The target is a BMC domain-containing protein from Sporosarcina.

Target sequence: MKEALGMIEVFGVAHSIIIADSMLKTSNIRILSTEEVSQAYYTVVIVGDVDSVHLAIEQGREIADKADVLIASKVIARPMRETITNMLEKTYEK

Starting nanobody, numbered sequentially along the chain: DVQLVESGGGLVQAGGSLRLSCAASGFTFSEYAVYWGRQAPGKGREWVSGISRRGGNTAYASSVKGRFTISRDNAKNTLYLQMNNLKPEDTALYYCARVDDLGSPFEFSYWGQGTQVTVSS

This is the structural model for those sequences.
Amino acid sequence: MKEALGMIEVFGVAHSIIIADSMLKTSNIRILSTEEVSQAYYTVVIVGDVDSVHLAIEQGREIADKADVLIASKVIARPMRETITNMLEKTYEK
Amino acid sequence: DVQLVESGGGLVQAGGSLRLSCAASGFTFSEYAVYWGRQAPGKGREWVSGISRRGGNTAYASSVKGRFTISRDNAKNTLYLQMNNLKPEDTALYYCARVDDLGSPFEFSYWGQGTQVTVSS
Repeated sequence: MKEALGMIEVFGVAHSIIIADSMLKTSNIRILSTEEVSQAYYTVVIVGDVDSVHLAIEQGREIADKADVLIASKVIARPMRETITNMLEKTYEK
Repeated sequence: DVQLVESGGGLVQAGGSLRLSCAASGFTFSEYAVYWGRQAPGKGREWVSGISRRGGNTAYASSVKGRFTISRDNAKNTLYLQMNNLKPEDTALYYCARVDDLGSPFEFSYWGQGTQVTVSS
């Protein structure tokens, strides 16, 4: 896949929504999913061109760190198709 | 080398208390959210509690909420779990973990060897 995959994980659903909205407004990216990882952890998964994804994640990290809700983030440039499929299966299982 | 070393486990009667510690080294502790997990014999791993990088946000599994308190001291590179009103079902190997921000292909956490907590009835 020629696009990049971005993930940001935070404490609390409210912050995950705020961060997802900010990333959509700041960069040309799409939200692939939002997952509850644990009882309080939420991961927003985004996709777009590599520069747009890096910019979005940088913005999301800044917001999350300022609120002390940042857990983790990652950008994968040109992910293997199987990586994307496995993540989507978790999100879109009925 | 990333190292997480748990201590403070032991044998305790139901209703009792224990305080677990996790000493971190080989990385900048304050840059990571960290959590406690546990594994009872013959069971899968269970997430127990997590804490944000600066300690401003905490979260707990419903089974331990109100009884356990997570905290961290970033100056000492140490994570804590205060366990009160312990129950036999809390018997498990307790481990601390760092969520690792690795690239491809997989996300994983570093964990310590764990410290055994045994709660007798």

All structures and binding outcomes here are computational predictions, and none has been measured.

The first design made the mutation R53I in the nanobody's CDR2, where arginine lay against target L70 and near the like-charged target R61. It was a poorer predicted binder, so the starting sequence remained the parent. The complex could not be placed reliably, leaving no new contacts to read. Any relief from charge repulsion was apparently outweighed, perhaps because a branched hydrophobic residue suited this loop poorly.

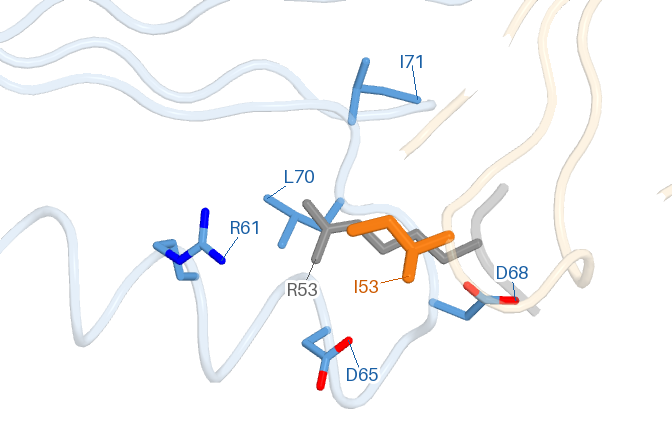
R53I near target R61, D65, D68 and L70, with the old side chain in gray, the new one in orange and target residues in blue. The close-ups each come from a single predicted structure, whose polar contacts are dashed; the description keeps to bonds found in a majority of the models.

Next came G56L and N57R in CDR2 with V99P and P105S in CDR3. G56 and N57 hydrogen-bonded to target D68, V99 rested on target I71, and P105 had no consistent partner. The set was expected to help and became the parent. L56 kept its backbone bond and added packing against target D68, while R57 reached target F11 and V69 and bonded to the A67 backbone. P99 stayed on target I71. S105 made only glancing contact, but neighboring S104 gained a backbone bond to target E9 and packing against target Y41, which binder W47 released. Longer CDR2 side chains and a relocated proline could both have contributed.

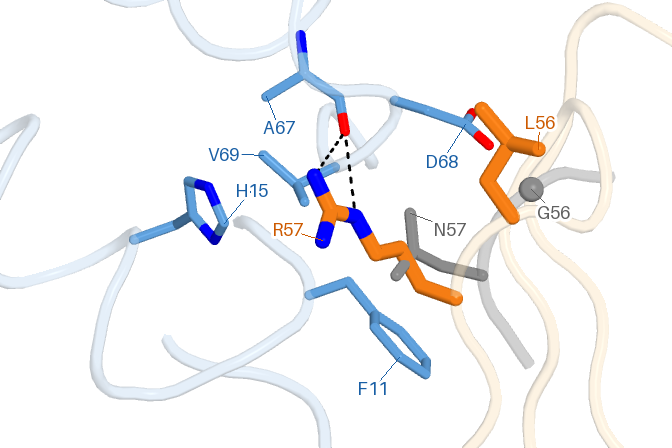
N57R and G56L beside target F11, A67, D68 and V69.

D100A and L102M followed in CDR3, where D100 grazed target A72 and L102 leaned on target K74. This gave a better predicted binder, and both mutations were carried forward. A100 was as marginal a contact as before, while M102 kept target K74 and also reached M87. Methionine's flexible reach or the removal of a poorly paired charge might explain the gain.

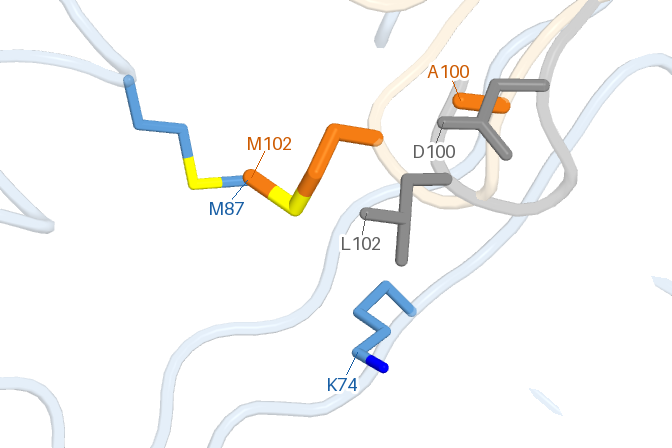
L102M and D100A with target K74 and M87.

Another design paired V34L in CDR1 with R53Q. V34 only brushed target Y41. In this parent, R53 formed a salt bridge with target D65, bonded through its backbone to target D68, and both packed against target L70 and bonded to its backbone. Predicted binding was about unchanged, and the parent stayed. Q53 kept both hydrogen bonds without the salt bridge or packing, and L34 gained a backbone bond to target Y41. Glutamine may have covered arginine's essential role, or L34 may have offset a loss.

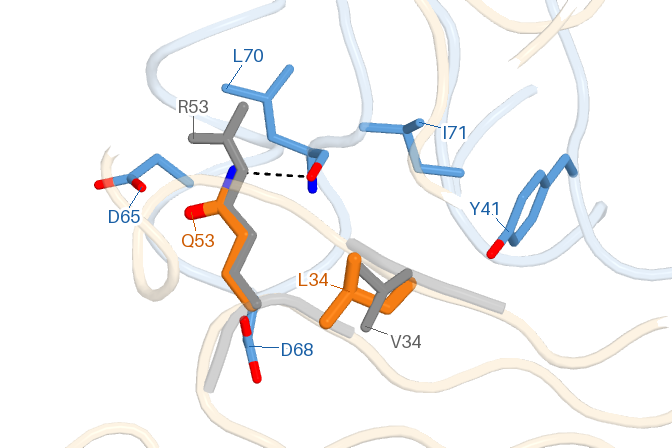
R53Q and V34L with target Y41, D65, D68 and L70.

E31D shortened an acidic CDR1 residue that had no stable contact with the target. It was expected to make little difference and was not kept. D31 also lacked a partner, which probably explains the result, although binder S105 picked up a hydrogen bond to target E9.

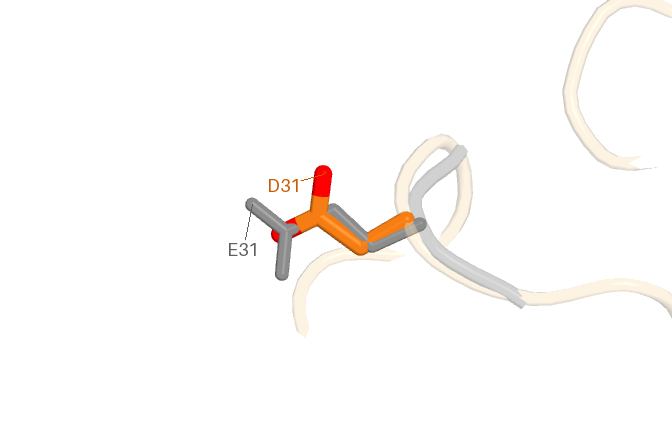
E31D, with no target residue close enough to draw.

S52R, G55T and T58M in CDR2 were then combined with S105V. S52 packed against and hydrogen-bonded to target D68, while the other three lightly touched target D68, F11 and V37, respectively. The design was a much poorer predicted binder and was dropped. No dependable binding pose emerged. Crowding around target D68 by the larger R52 and T55 is plausible, but no single mutation can be blamed.

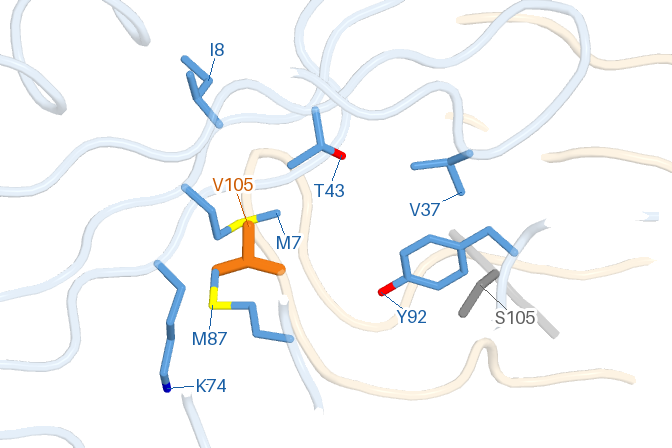
S105V laid onto the parent's pose, among target residues including M7, V37, T43 and M87.

The next set was R54K, L56F, A59V and D101I. R54 made a salt bridge with target D65 and, like L56, packed against and bonded to target D68. A59 sat on target F11, and D101 in CDR3 skimmed target A72 and S73. These mutations were expected to hurt badly and were discarded. The pose was again too uncertain to interpret, so the contacts offered no explanation.

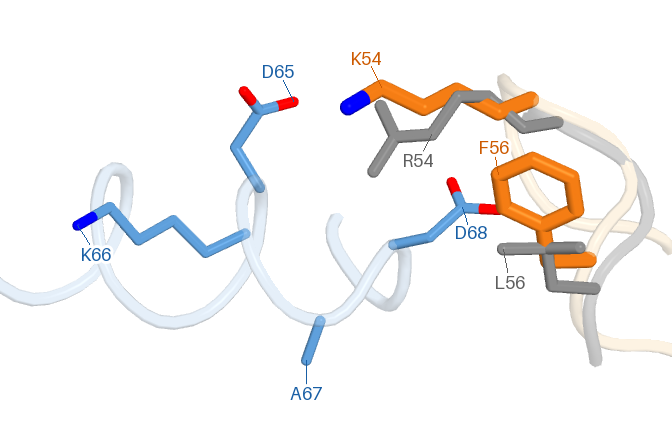
R54K and L56F beside target D65, K66, A67 and D68.

D101M was tried alone, replacing the aspartate at the fringe of target A72 and S73. Predicted binding fell sharply, and the parent was retained. M101 packed more closely against both residues, but binder S104 lost its hydrogen bonds to target E9, and binder R53 lost its backbone bond to target D68. The aspartate may have supported the shape of CDR3 or complemented nearby target K74, roles that extra packing would not replace.

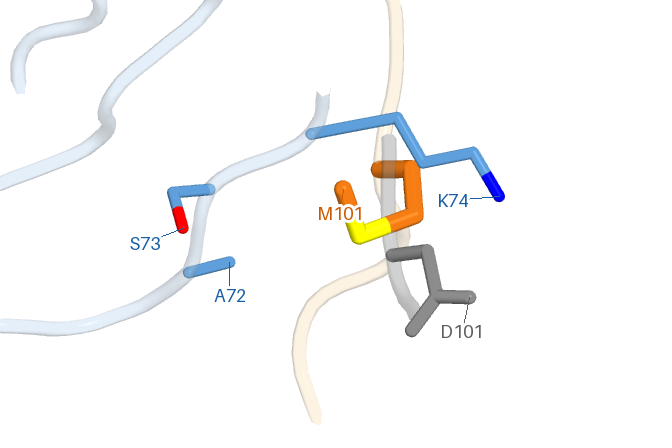
D101M with target A72, S73 and K74.

A33H in CDR1 came with R53A, L56N and R57N in CDR2. A33 just met target I71, R53 engaged target D65, D68 and L70, L56 sat against target D68, and R57 covered target F11, V69 and A67. This was a poorer predicted binder and did not replace the parent. H33 packed against target F11, Y41 and I71 and bonded to Y41, which binder Y35 left and W47 picked up. Both asparagines bonded to target D68, but A53 kept only its backbone bond, and N57 lost target V69 and A67. The new contacts may not have repaid the loss of two long arginines.

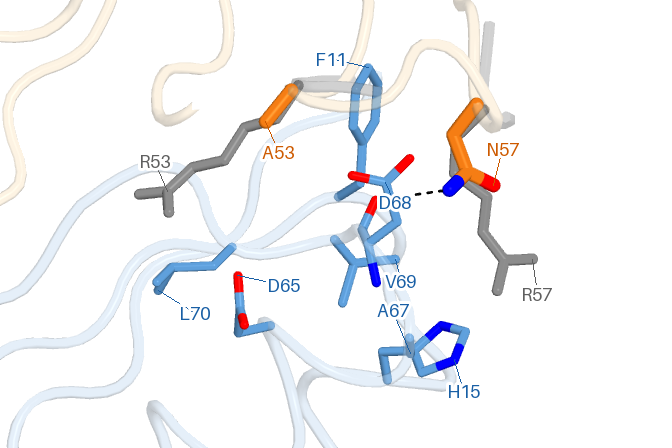
R57N and R53A with target F11, D65, A67, D68, V69 and L70.

In CDR3, G103E replaced a glycine in light contact with target E9 and A72. The result was a far poorer predicted binder and was set aside. E103 only grazed target K74, and the bonds from binder S104 to target E9 and from binder R53 to target D68 disappeared. Glycine probably allowed a close approach or a backbone turn that glutamate could not, and an acid near target E9 would also risk repulsion.

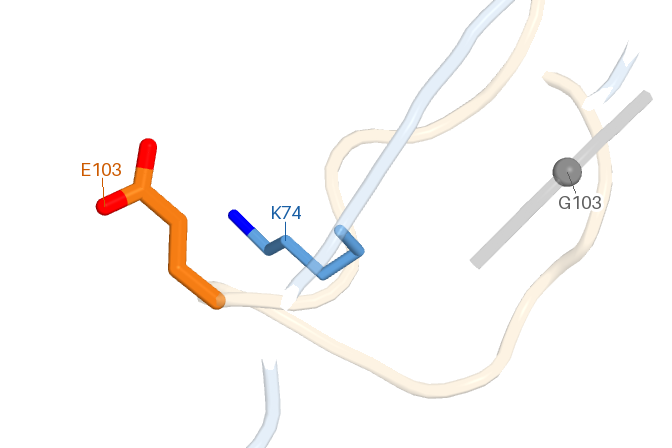
G103E near target K74, with the parent laid onto the new pose.

R57S and T58N changed adjacent CDR2 positions. R57 lay across target F11 and V69 and bonded to the A67 backbone, while T58 just reached target F11. The pair was expected to hurt considerably and was not adopted. S57 kept target F11 and bonded to the D68 backbone instead, but lost V69, and N58 had no lasting contact. The backbone bonds from binder R53 and S104 went too, suggesting that the original pair helped seat both loops.

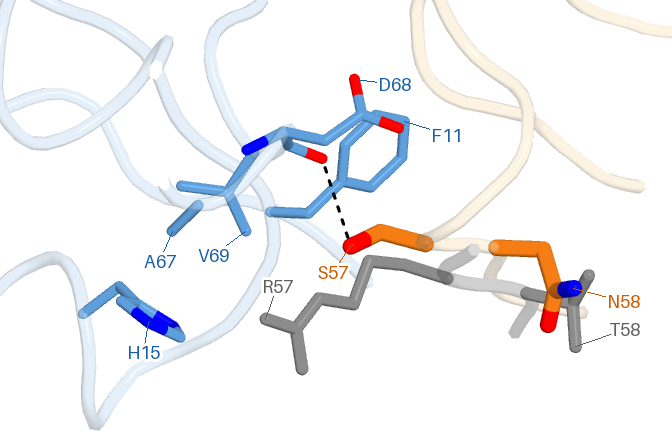
R57S and T58N near target F11, A67, D68 and V69.

A59M enlarged a small CDR2 residue resting on target F11. It came out roughly level in predicted binding, so the parent stood. M59 touched target F11 and A40, and a few contacts appeared elsewhere, but binder R57 lost target F11 and binder W47 lost target Q39. The methionine seemed to redistribute packing without a net benefit.

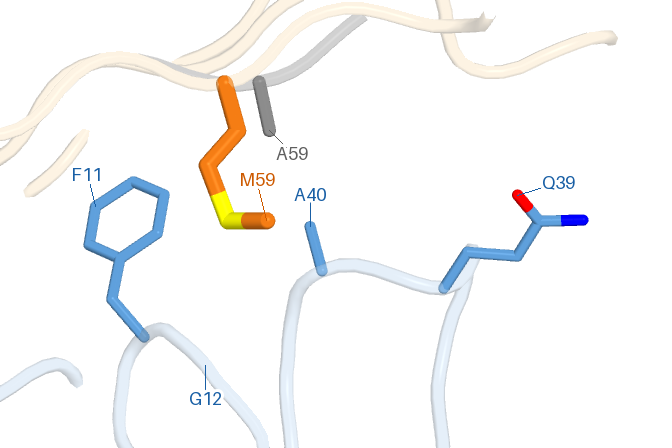
A59M with target F11, G12, Q39 and A40.

R53S was then combined with A100K, G103E and S105N. R53 engaged target D65, D68 and L70, whereas the three CDR3 residues made only faint contact around target A72, E9 and V37. This was a much poorer predicted binder and went no further. It had no reliable pose. G103E had been damaging alone and may have been sufficient, leaving the other mutations' effects unresolved.

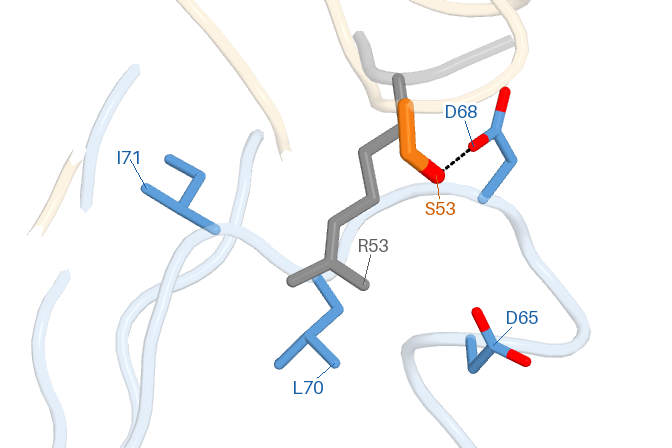
R53S beside target D65, D68, L70 and I71.

Y35V and D101E changed a CDR1 tyrosine packed against target Y41 and the aspartate bordering target A72 and S73. Together they were expected to hurt greatly, and neither was kept. The binder shifted on the target. V35 still touched target Y41, but E101 had no steady partner, and the bonds from binder S104 to target E9 and from the binder R53 backbone to target D68 were lost. Either removing the aromatic ring or lengthening the acid could have unsettled the pose.

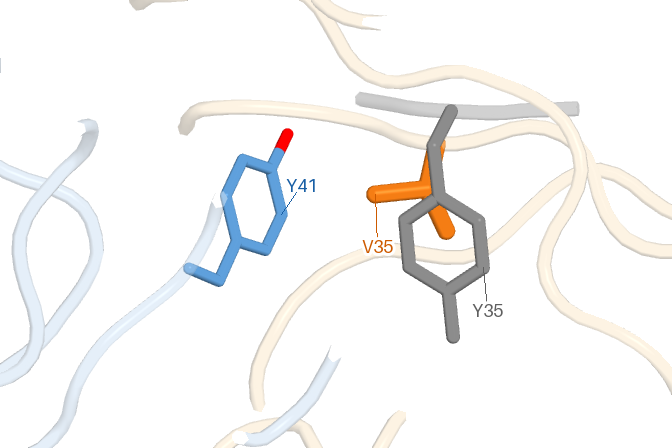
Y35V with target Y41.

A100S added a hydroxyl to a CDR3 residue that scarcely met target A72. This mutation was expected to help, and the design became the parent. S100 remained peripheral, but in the binder's framework W47 regained target Y41 and S62 made a backbone bond to target Q39. The local contacts did not explain the gain, which may have come from a small adjustment in how the binder sat.

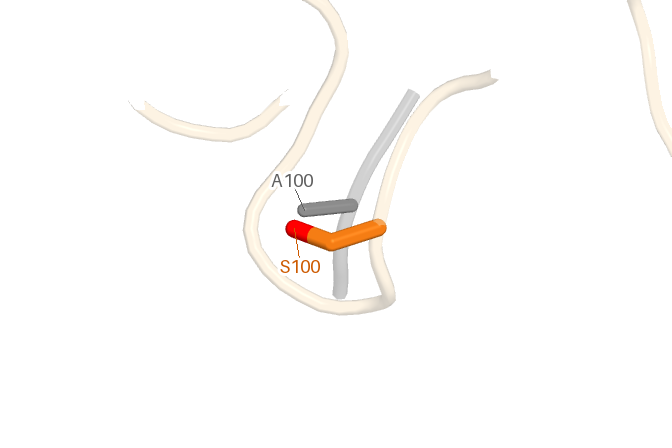
A100S, with no target residue near enough to be shown.

T58M was next tested alone, at the edge of target F11. Predicted binding hardly moved, and threonine was retained. M58 made the same glancing contact, suggesting that the longer side chain found little to engage.

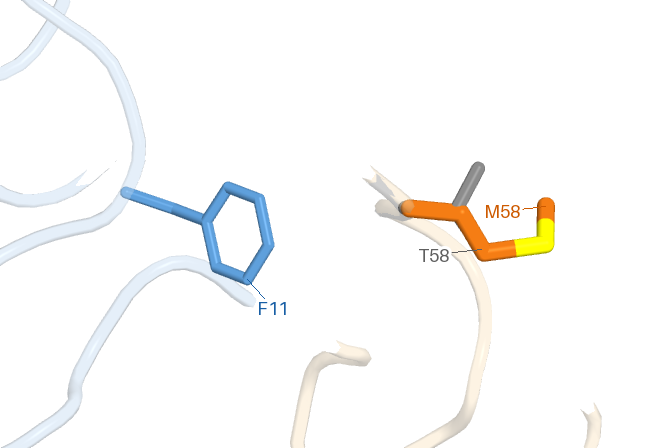
T58M near target F11.

R57N, S100T, M102P and S105L came together. R57 held target F11, V69 and A67, M102 lay against target K74, and the serines brushed target A72 and V37. The design was a poorer predicted binder, leaving the parent in place. P102 packed broadly across target M7, E9 and A72 to K74, L105 met target Y41, and T100 stayed peripheral. However, N57 only bonded to the target backbone, and binder S104 lost both target E9 and Y41. The added packing apparently could not make up for these losses.

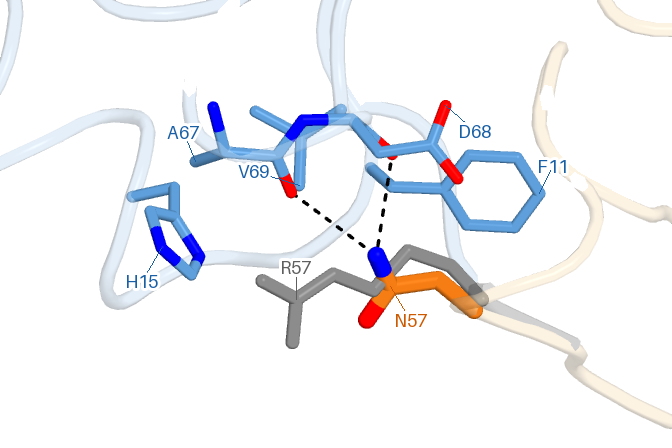
R57N with target F11, H15, A67, D68 and V69.

Another design combined R53Q, R57N, M102D and S105L. R53 and R57 supplied hydrogen bonds and packed against target L70, F11 and V69, while M102 touched target K74 and S105 skimmed target V37. The combination was expected to hurt severely and was rejected. D102 formed a salt bridge with target K74, but binder D101 lost its own, so the new acid seemed merely to take over a partner. L105 reached target E35 and T43. Q53 and N57 made hydrogen bonds without the arginines' packing, and binder W47 and S104 both left target Y41, losses that probably added up.

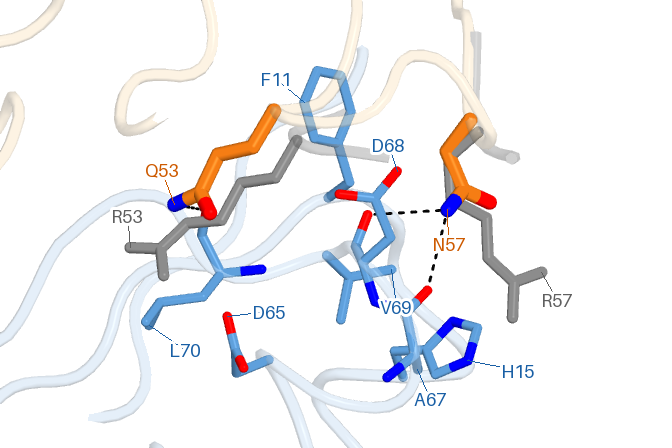
R57N and R53Q with target F11, D65, A67, D68, V69 and L70.

The best design overall was the one produced by A100S, which differed from the start by G56L, N57R, V99P, D100S, L102M and P105S. It was a far better predicted binder than the starting nanobody, with moderate confidence in its modelled interface.

Final sequence: DVQLVESGGGLVQAGGSLRLSCAASGFTFSEYAVYWGRQAPGKGREWVSGISRRGLRTAYASSVKGRFTISRDNAKNTLYLQMNNLKPEDTALYYCARPSDMGSSFEFSYWGQGTQVTVSS

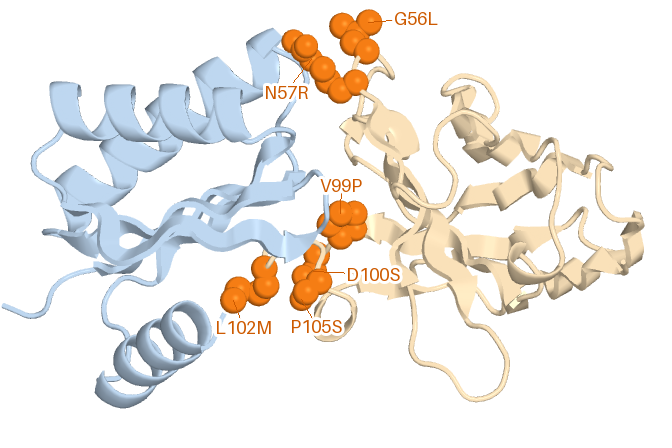
The whole final complex, with the target in pale blue, the binder in pale orange and the side chains that differ from the start as orange spheres.

Against this target, the predictions favor a CDR2 that wraps target D68 in hydrogen bonds from a small S52 and the backbone of residues 53 to 56. They also favor long arginines around it: R53 on target L70, R54 paired with target D65, and R57 across target F11 and V69. In CDR3, they favor P99 on target I71, a small serine at 100, aspartate at 101 and methionine at 102 beside target K74, glycine at 103, and S104 bonded to target E9. The binder's aromatic Y35 and W47 complete the interface around target Y41, while binder positions 31, 58 and 59 tolerated the single mutations tried.

The predictions argue against a hydrophobic residue at binder position 101, glutamate at 103 and isoleucine at 53. Shortening 57 or adding bulk at 52 and 55 also looks risky, though those changes were only seen alongside others. Extra local packing was not expected to help in any design that lost the bonds from binder S104 to target E9.